The binder covers a mostly helical surface, bordered by loops and short stretches of strand, on a GntR family transcriptional regulator from Bacillota. The target sequence may represent just one domain of that protein.

Target: MEEQRVGSFRFLIDFSQPLYEQILNQVRSSIAKGEIEMGSKMPSVRDLAQELRMNPNTVMRAYQELERDGLTEKRRGLGTYVTSSSERIASFREQLAMTYIDQFLGQMSSLGLSWEDVQQYIRNRQDGDHEEGGEKA

Starting antibody Fv: VH: QVQLQETGGGLVQPGASMKLSCKASGFTSPNALIYWVRQRPGQGLEWVAWIGQNVPMTDYNDKVKGRATITRDTSSNTAYLQMSSLTSEDTAVYYCARMDYNSDYWGQGTTVTVSS VL: DIVLTQTPLTLPVSPGQRATISCRASQSLTDGEDNLLQWYQQKPGQPPKLLVYWADELASGVPARFSGSGSGTDFTLTIHPVEPEDFATYFCQQIGADGFTFGGGTKLEIK

Predicted starting complex, target first:
Amino acid sequence: MEEQRVGSFRFLIDFSQPLYEQILNQVRSSIAKGEIEMGSKMPSVRDLAQELRMNPNTVMRAYQELERDGLTEKRRGLGTYVTSSSERIASFREQLAMTYIDQFLGQMSSLGLSWEDVQQYIRNRQDGDHEEGGEKA
Amino acid sequence: QVQLQETGGGLVQPGASMKLSCKASGFTSPNALIYWVRQRPGQGLEWVAWIGQNVPMTDYNDKVKGRATITRDTSSNTAYLQMSSLTSEDTAVYYCARMDYNSDYWGQGTTVTVSS
Amino acid sequence: DIVLTQTPLTLPVSPGQRATISCRASQSLTDGEDNLLQWYQQKPGQPPKLLVYWADELASGVPARFSGSGSGTDFTLTIHPVEPEDFATYFCQQIGADGFTFGGGTKLEIK
Repeated sequence: MEEQRVGSFRFLIDFSQPLYEQILNQVRSSIAKGEIEMGSKMPSVRDLAQELRMNPNTVMRAYQELERDGLTEKRRGLGTYVTSSSERIASFREQLAMTYIDQFLGQMSSLGLSWEDVQQYIRNRQDGDHEEGGEKA
Repeated sequence: QVQLQETGGGLVQPGASMKLSCKASGFTSPNALIYWVRQRPGQGLEWVAWIGQNVPMTDYNDKVKGRATITRDTSSNTAYLQMSSLTSEDTAVYYCARMDYNSDYWGQGTTVTVSS
Repeated sequence: DIVLTQTPLTLPVSPGQRATISCRASQSLTDGEDNLLQWYQQKPGQPPKLLVYWADELASGVPARFSGSGSGTDFTLTIHPVEPEDFATYFCQQIGADGFTFGGGTKLEIK
């Protein structure tokens, strides 16, 4: 794992693993957390590809996916910019949260846990102690 | 000694299918795209398809979309191009190539001839 | 639907002279700081070889006598001085939109 800096972006890269998903997910996270200012300019494809030793087509496909997410927008002739819409960022954050919730519930279901069981586990964790669930779940 | 080698060319009849292979060796990075580029007799270069070696990304030239499939076997570092419904317009030398960020590597090409 | 038009189709030059090859795109290939055009060399019976990526960056191992320039719709490959091994066909390629189209080629010939 190596830290790489391109403009205002910092990446923690494992070069022994596929770079596309690492770059895409780290950019998504940085924008969604507000670590990158809305409306700011994304690094050029040239700079990102050179610094991260990526094929430029891979960078362009990652940028296309960020546009599909609504997190970036292309300004013709000027490059790619982080969206100025807080609504789009909030929508993406919600979509990502729902994806993680679905994955979590899928894993709980594979352990044989009902929705009520899962709710009880969450409730117990929120209370900060190890009280037994009083009700059936 | 970075190397790419195409196989699978030959003479085929119109309407038939083909499967070309591109075996890559000597590369140390898993993060590359493998392309297929063809050249018709006496003509220029035409991009056919590409695939990410270690990512699930593909794209196709519109002229082959719907009748071409590009796949990979990451364990053998081999990419495959299948095409069906071949016509004389598919007669060409087919090259595979890999592009890094500042360099390219090409195979020697394999010839496909579609004749009646 | 980007068309790349190369001129001239054939360029006779003597070794030691300057060769200038033009590629004109039907729409701008400039996106911010990125000029999404590449140059390739191809000798008979051989695969193509990348010379210049993104209009003006030399590919690994390419001699400094090659240079690329341009932006928008107009791009140039310059060879100076031309060496005997440089007689070949040269192609431009766009990588930005509507596929990855190549120009028709320019054959550099000994004068």

Residues are numbered sequentially along each chain, not by an antibody scheme. Every structure and every effect on binding here is computed from a model of the interface, not measured. Each round edits the working design, meaning the best so far, and is compared with it.

Round 1. What does heavy-chain P30L, in CDR-H1, do?

Prediction: The design ranks about the same, and the edit is not kept. Proline only grazes target F15 and S16, and leucine likewise grazes target S16 and Q17. Some packing shifts elsewhere, but this position seems too peripheral for a larger hydrophobic side chain to add much.

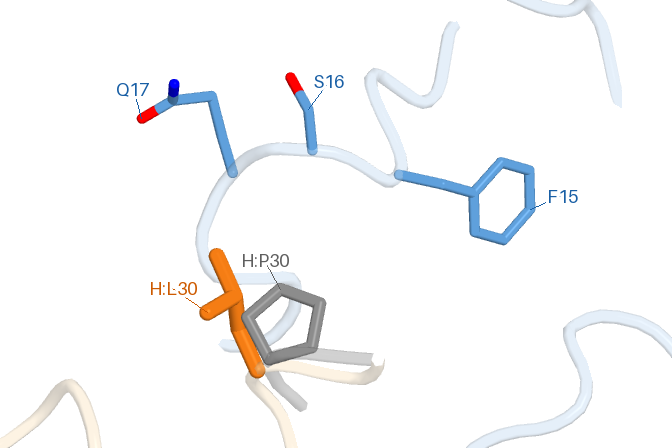
Heavy-chain P30L beside target F15, S16 and Q17, with the old side chain gray, the new one orange and target residues blue. Each close-up shows one of several predicted models, with close polar atoms joined by dashes; the text goes by what most predictions agree on, which may be fewer bonds.

Round 2. How does heavy-chain V55S + light-chain E33G, in CDR-H2 and CDR-L1, fare?

Prediction: It ranks worse and is dropped. Heavy-chain V55 has no lasting contact with the target, while light-chain E33 lies near the like charge of target D47. Removing that repulsion might be expected to help, but the edited binder cannot be placed reliably. The contacts do not explain the loss or show which edit causes it.

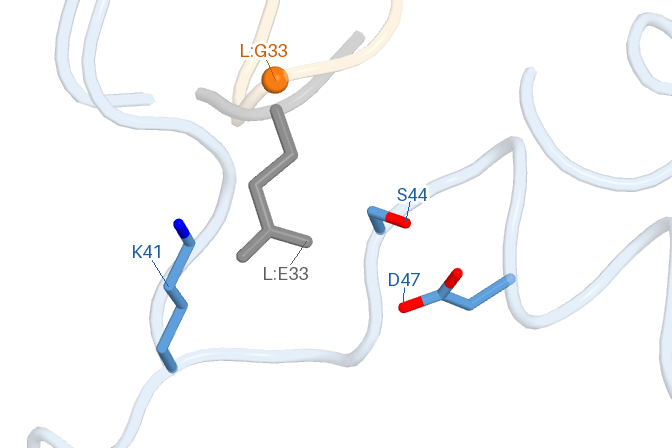
Light-chain E33G with target K41, S44 and D47.

Round 3. What follows from heavy-chain D59N + light-chain D34R, in CDR-H2 and CDR-L1?

Prediction: Predicted affinity falls, so both aspartates stay. Heavy-chain D59 forms a salt bridge with target R61, and light-chain D34 hydrogen-bonds to the backbone of target V45 and R46. The new complex is too uncertain to read. Removing a negative charge beside one arginine and placing a positive charge beside another could each be costly.

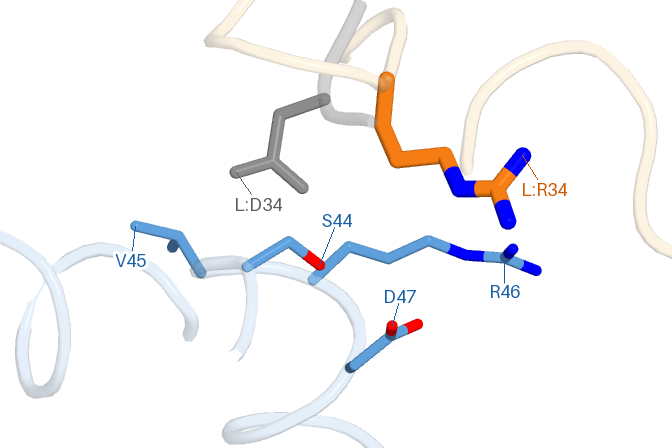
Light-chain D34R with target S44, V45, R46 and D47.

Round 4. What is the effect of heavy-chain L33A, in CDR-H1?

Prediction: The variant ranks worse and is set aside. Leucine rests against target N55, and with alanine there is no dependable placement of the binder. A lone methyl group is plausibly too short to keep that packing.

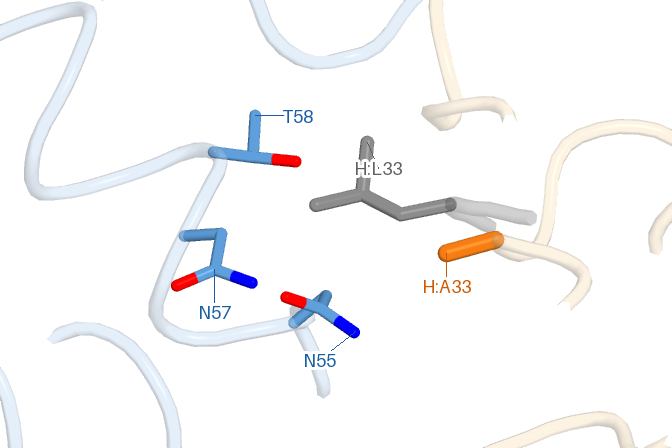
Heavy-chain L33A with target N55, N57 and T58.

Round 5. What about heavy-chain L33F at the same position?

Prediction: Predicted affinity falls here too, and leucine stays. The binding geometry is again unresolved, so the ring's fit against target N55 cannot be inspected. With both a smaller and a larger side chain losing, the site appears to select for leucine's size and shape more than for hydrophobicity alone.

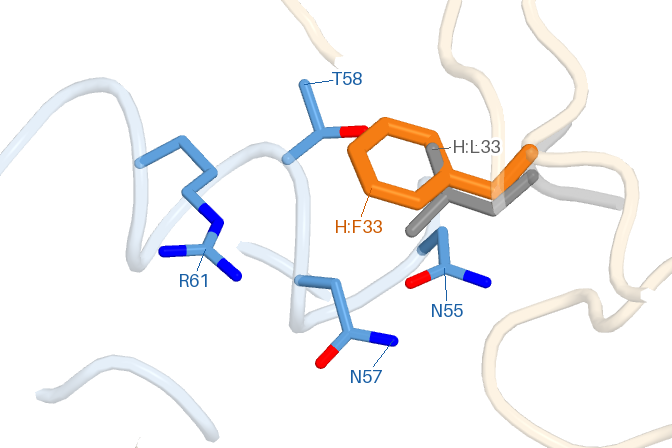
Heavy-chain L33F with target N55, N57, T58 and R61.

Round 6. How does heavy-chain W50D + N54W, both in CDR-H2, compare?

Prediction: The pair ranks worse and is discarded. In the working design, heavy-chain W50 lies against target R61 and heavy-chain N54 against target P18. The variant has no trustworthy pose. Aspartate could in principle pair with arginine, but it gives up the broad ring on which that side chain rests. The added bulk near target P18 may also be responsible.

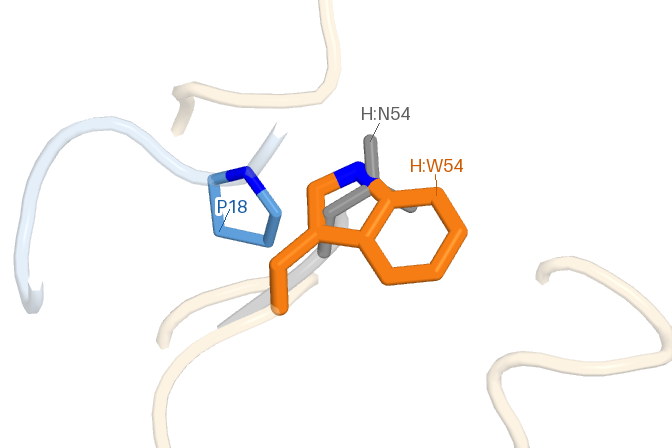
Heavy-chain N54W with target P18.

Round 7. What does heavy-chain Y101W + light-chain A97P, in CDR-H3 and CDR-L3, do?

Prediction: Predicted affinity rises, and both edits enter the working design. Tryptophan keeps tyrosine's packing against target Q50 and R53, offering a wider ring to those long side chains. Proline reaches target M60, whereas alanine makes no consistent contact. Its nonpolar ring suits methionine and may also stiffen the loop. Either edit, or both, could account for the gain.

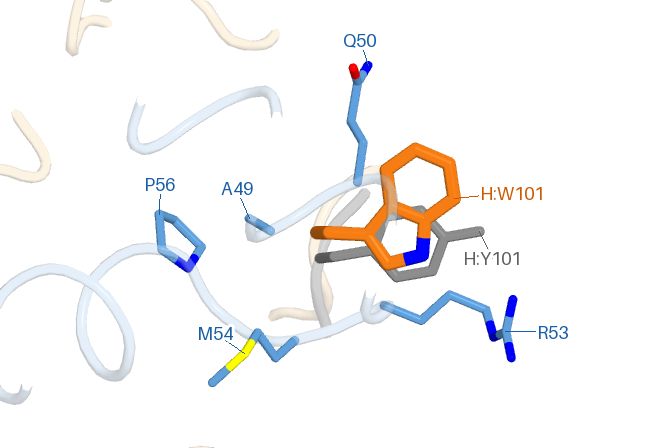
Heavy-chain Y101W with target A49, Q50, R53, M54 and P56.

Round 8. How does heavy-chain N31F, in CDR-H1, fare?

Prediction: It ranks worse, and asparagine is retained. Asparagine hydrogen-bonds to the backbone of target Q17 and L19 and leans on the latter. Phenylalanine lies along target S16, Q17 and P18, but its ring cannot make those bonds. The new packing apparently fails to compensate for the lost polar contacts.

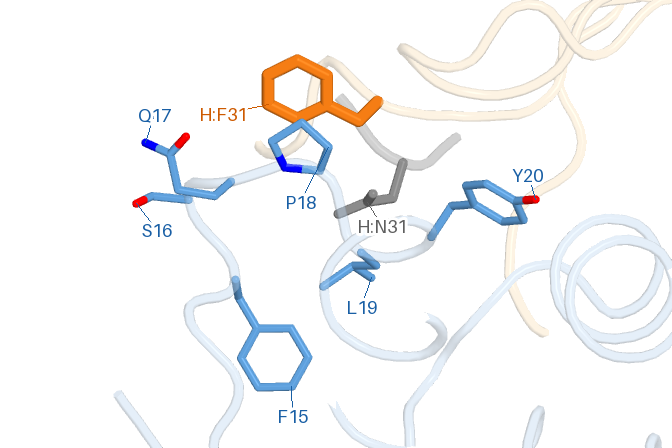
Heavy-chain N31F with the target stretch from F15 to Y20.

Round 9. What follows from heavy-chain Q53M + W101N, in CDR-H2 and CDR-H3?

Prediction: Predicted affinity falls sharply, and neither edit is kept. Beforehand, heavy-chain Q53 touches target P18 and heavy-chain W101 covers target Q50 and R53. Afterward, the binder's position is uncertain. Trading a broad aromatic ring for a small amide is a likely cause, though the methionine may contribute.

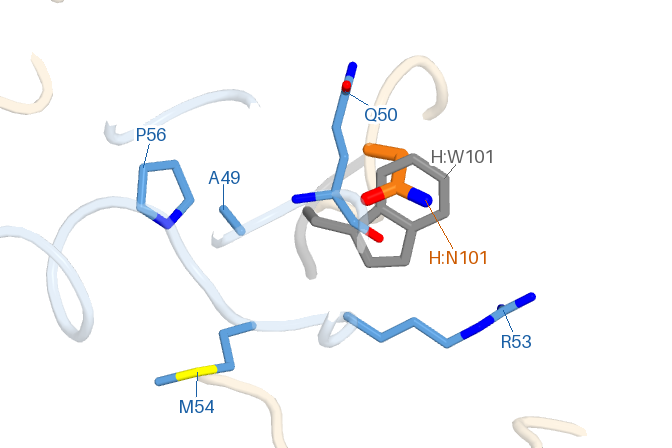
Heavy-chain W101N with target A49, Q50, R53, M54 and P56.

Round 10. What is the effect of heavy-chain D100E, in CDR-H3?

Prediction: The variant ranks better and becomes the working design. Both acids only brush target N55, so direct contact does not explain the gain. Elsewhere, light-chain I95 now settles against target P56 and M60. The longer side chain may subtly reposition the neighbouring loops, improving hydrophobic packing indirectly.

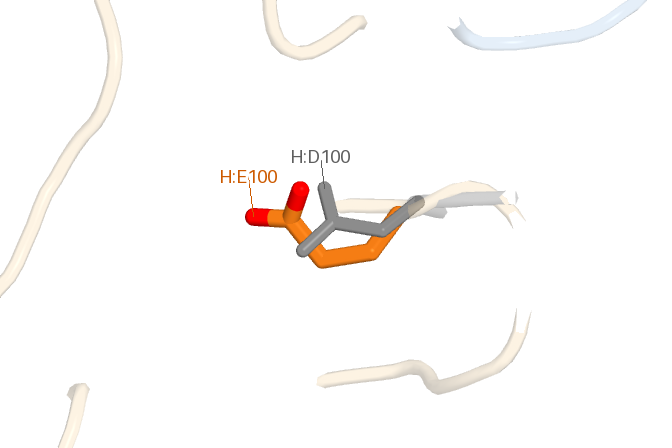
Heavy-chain D100E, with no target residue near enough to be drawn.

Round 11. How does light-chain D98K, in CDR-L3, compare?

Prediction: Predicted affinity falls, and the edit is rejected. Aspartate makes glancing contact with target Q64, while lysine finds no regular partner. Light-chain W54 gains a hydrogen bond to target R46, but light-chain D31 and G32 lose theirs to the backbone of target G79 and G77, respectively. The cost of this charge reversal may therefore arise in CDR-L1.

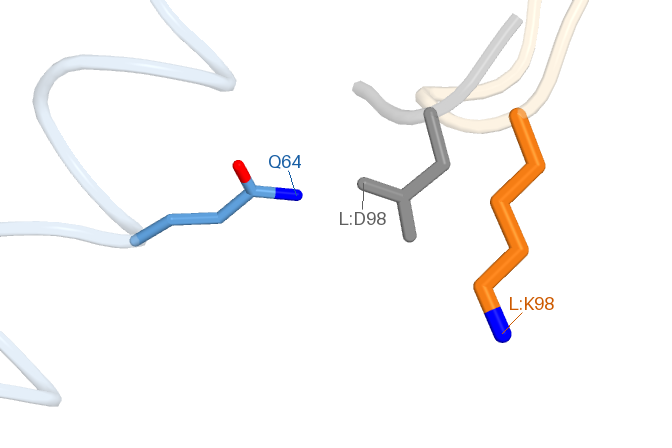
Light-chain D98K with target Q64.

Round 12. What does heavy-chain V55S, in CDR-H2, do on its own?

Prediction: The design ranks far worse, so valine stays. Neither side chain consistently touches the target, yet hydrogen bonds disappear elsewhere: heavy-chain N31 to target Q17, heavy-chain T58 to target R61, and light-chain D31 to target G79. This suggests an indirect change in how this particular design sits, although local contacts do not explain so large a drop.

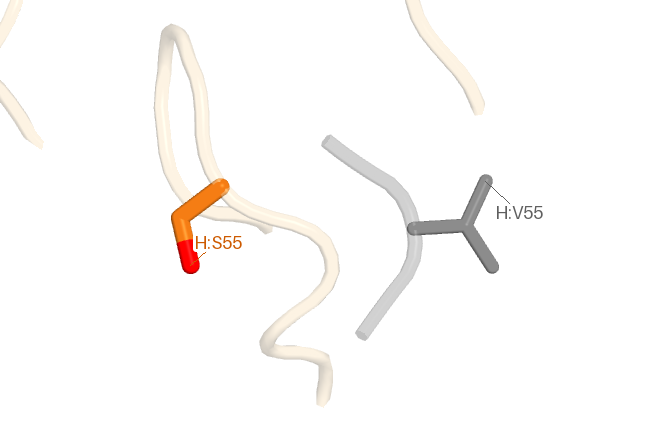
Heavy-chain V55S, with the old binder superimposed on the new pose and no target residue near enough to be drawn.

Round 13. What happens with light-chain D31T + D34W, both in CDR-L1?

Prediction: Predicted affinity falls steeply, and the working design stands. Light-chain D31 hydrogen-bonds to the backbone of target G79, and light-chain D34 to that of target V45 and R46. No convincing complex emerges after the edits. Small carboxylates accept backbone hydrogen bonds well, and tryptophan may crowd the site, but the two effects cannot be separated.

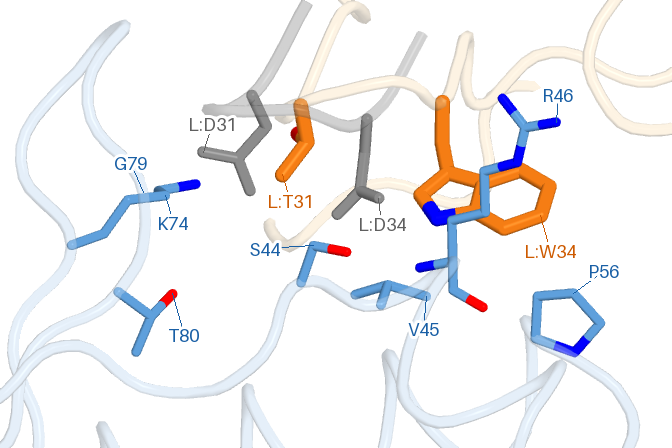
Light-chain D31T + D34W with target S44, V45, R46, P56, K74, G79 and T80.

Round 14. How does light-chain G32D + L36Y, also in CDR-L1, fare?

Prediction: It ranks better, and both edits are carried forward. Aspartate preserves glycine's backbone hydrogen bond with target G77, adds a salt bridge to target K41 and fits against target S44, L78 and G79. Tyrosine presses against target V45 and M60, where leucine only skims the methionine.

Nearby, light-chain D34 gives up its bond to the backbone of target V45, gaining a hydrogen bond to target S44 and a salt bridge with target R46. Charge pairing and fuller packing both plausibly help, and neither edit can take sole credit.

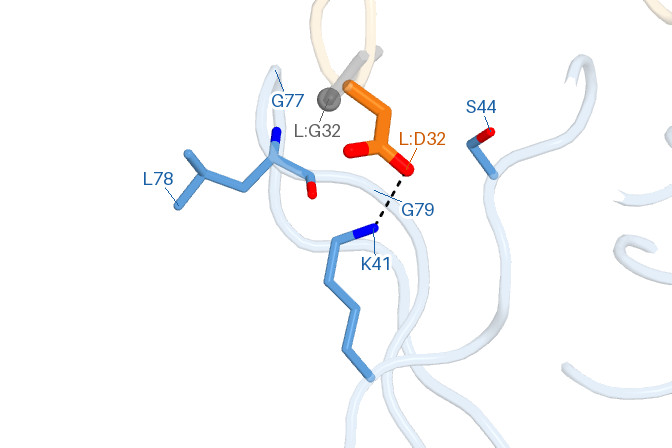
Light-chain G32D with target K41, S44, G77, L78 and G79.

Round 15. What follows from heavy-chain M57L + light-chain A55G, in CDR-H2 and CDR-L2?

Prediction: Predicted affinity holds roughly level, and the pair is not adopted. Leucine retains methionine's contacts with target Y20 and R61 but not T58, while light-chain position 55 stays out of steady contact either way. Light-chain D31 gains packing against target G77 as light-chain P97 leaves target M60. A similar hydrophobic side chain seems to do most of methionine's job.

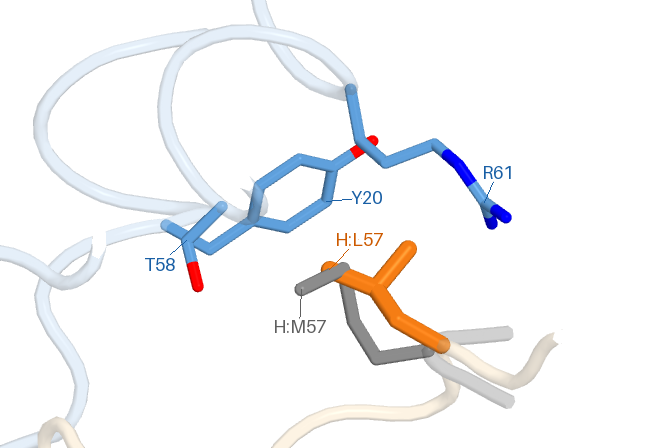
Heavy-chain M57L with target Y20, T58 and R61.

Round 16. How does heavy-chain V55S + light-chain E57T, in CDR-H2 and CDR-L2, compare?

Prediction: It ranks about the same and is not kept. Glutamate's salt bridge with target R46 and hydrogen bond to target Q50 give way to a threonine hydrogen bond with that arginine. Light-chain D56 also loses its bridge to target R46, and CDR-L3 loses packing against target P56 and M60.

The serine still has no stable target partner, but heavy-chain N54 gains a hydrogen bond to target E21, which may offset the losses. The large penalty of round 12 does not recur, so the effect of heavy-chain V55S appears to depend on the surrounding sequence.

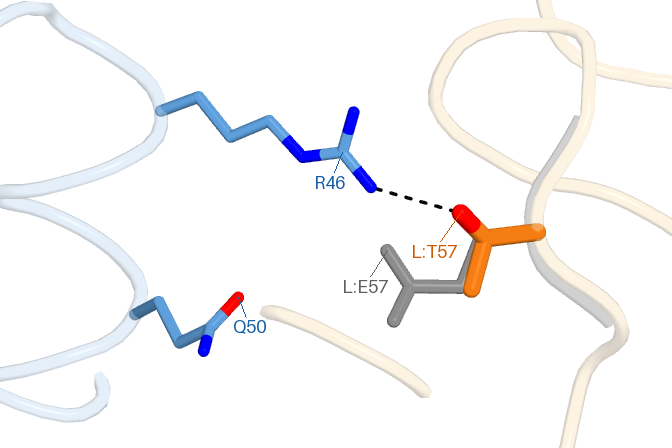
Light-chain E57T with target R46 and Q50.

Round 17. What does light-chain E57T do alone?

Prediction: Predicted affinity is essentially unchanged, and the working design stays. Threonine again hydrogen-bonds to target R46, while the bond to target Q50 and the salt bridges from light-chain positions 56 and 57 are lost. Heavy-chain W50 also loses contact with target N57. These bridges seem to add little, perhaps because light-chain D34 still pairs with the same arginine.

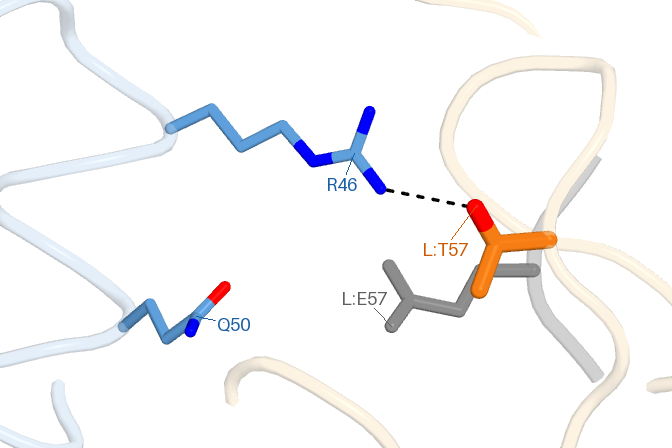
Light-chain E57T beside target R46 and Q50.

The best design overall comes from round 14 and carries heavy-chain D100E + Y101W and light-chain G32D + L36Y + A97P. It ranks far better than the start, and its interface is predicted with moderate confidence.

Final design: VH: QVQLQETGGGLVQPGASMKLSCKASGFTSPNALIYWVRQRPGQGLEWVAWIGQNVPMTDYNDKVKGRATITRDTSSNTAYLQMSSLTSEDTAVYYCARMEWNSDYWGQGTTVTVSS VL: DIVLTQTPLTLPVSPGQRATISCRASQSLTDDEDNYLQWYQQKPGQPPKLLVYWADELASGVPARFSGSGSGTDFTLTIHPVEPEDFATYFCQQIGPDGFTFGGGTKLEIK

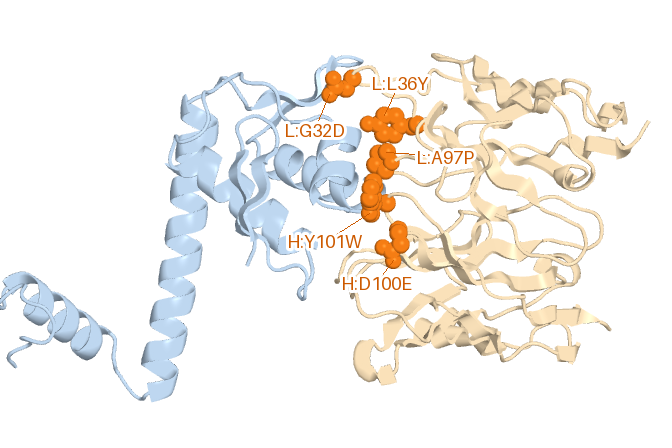
The whole final complex, with the target pale blue, the binder pale orange and side chains that differ from the start as orange spheres.

Against this target, the predictions favor small acidic side chains facing the basic residues. Light-chain D31, D32 and D34 pair with target K74, K41 and R46, respectively, and heavy-chain D59 pairs with target R61. Not every salt bridge matters equally, since light-chain position 57 tolerates threonine.

They also favor broad rings and close nonpolar packing: heavy-chain W101 against target Q50, R53 and M54, heavy-chain W50 against target N57 and R61, and light-chain Y36, I95 and P97 over the patch formed by target V45, P56 and M60. Many of these charge and packing preferences rest on paired edits. Single edits support leucine at heavy-chain position 33, a hydrogen-bonding asparagine at heavy-chain position 31 and glutamate at heavy-chain position 100.

The predictions argue against putting bulky or positive residues at light-chain position 34, shrinking the heavy-chain tryptophans, resizing heavy-chain L33 or trading the hydrogen bonds of heavy-chain N31 for aromatic packing. They also favor keeping light-chain D98 and, in at least one sequence context, heavy-chain V55, even though neither makes much contact with the target.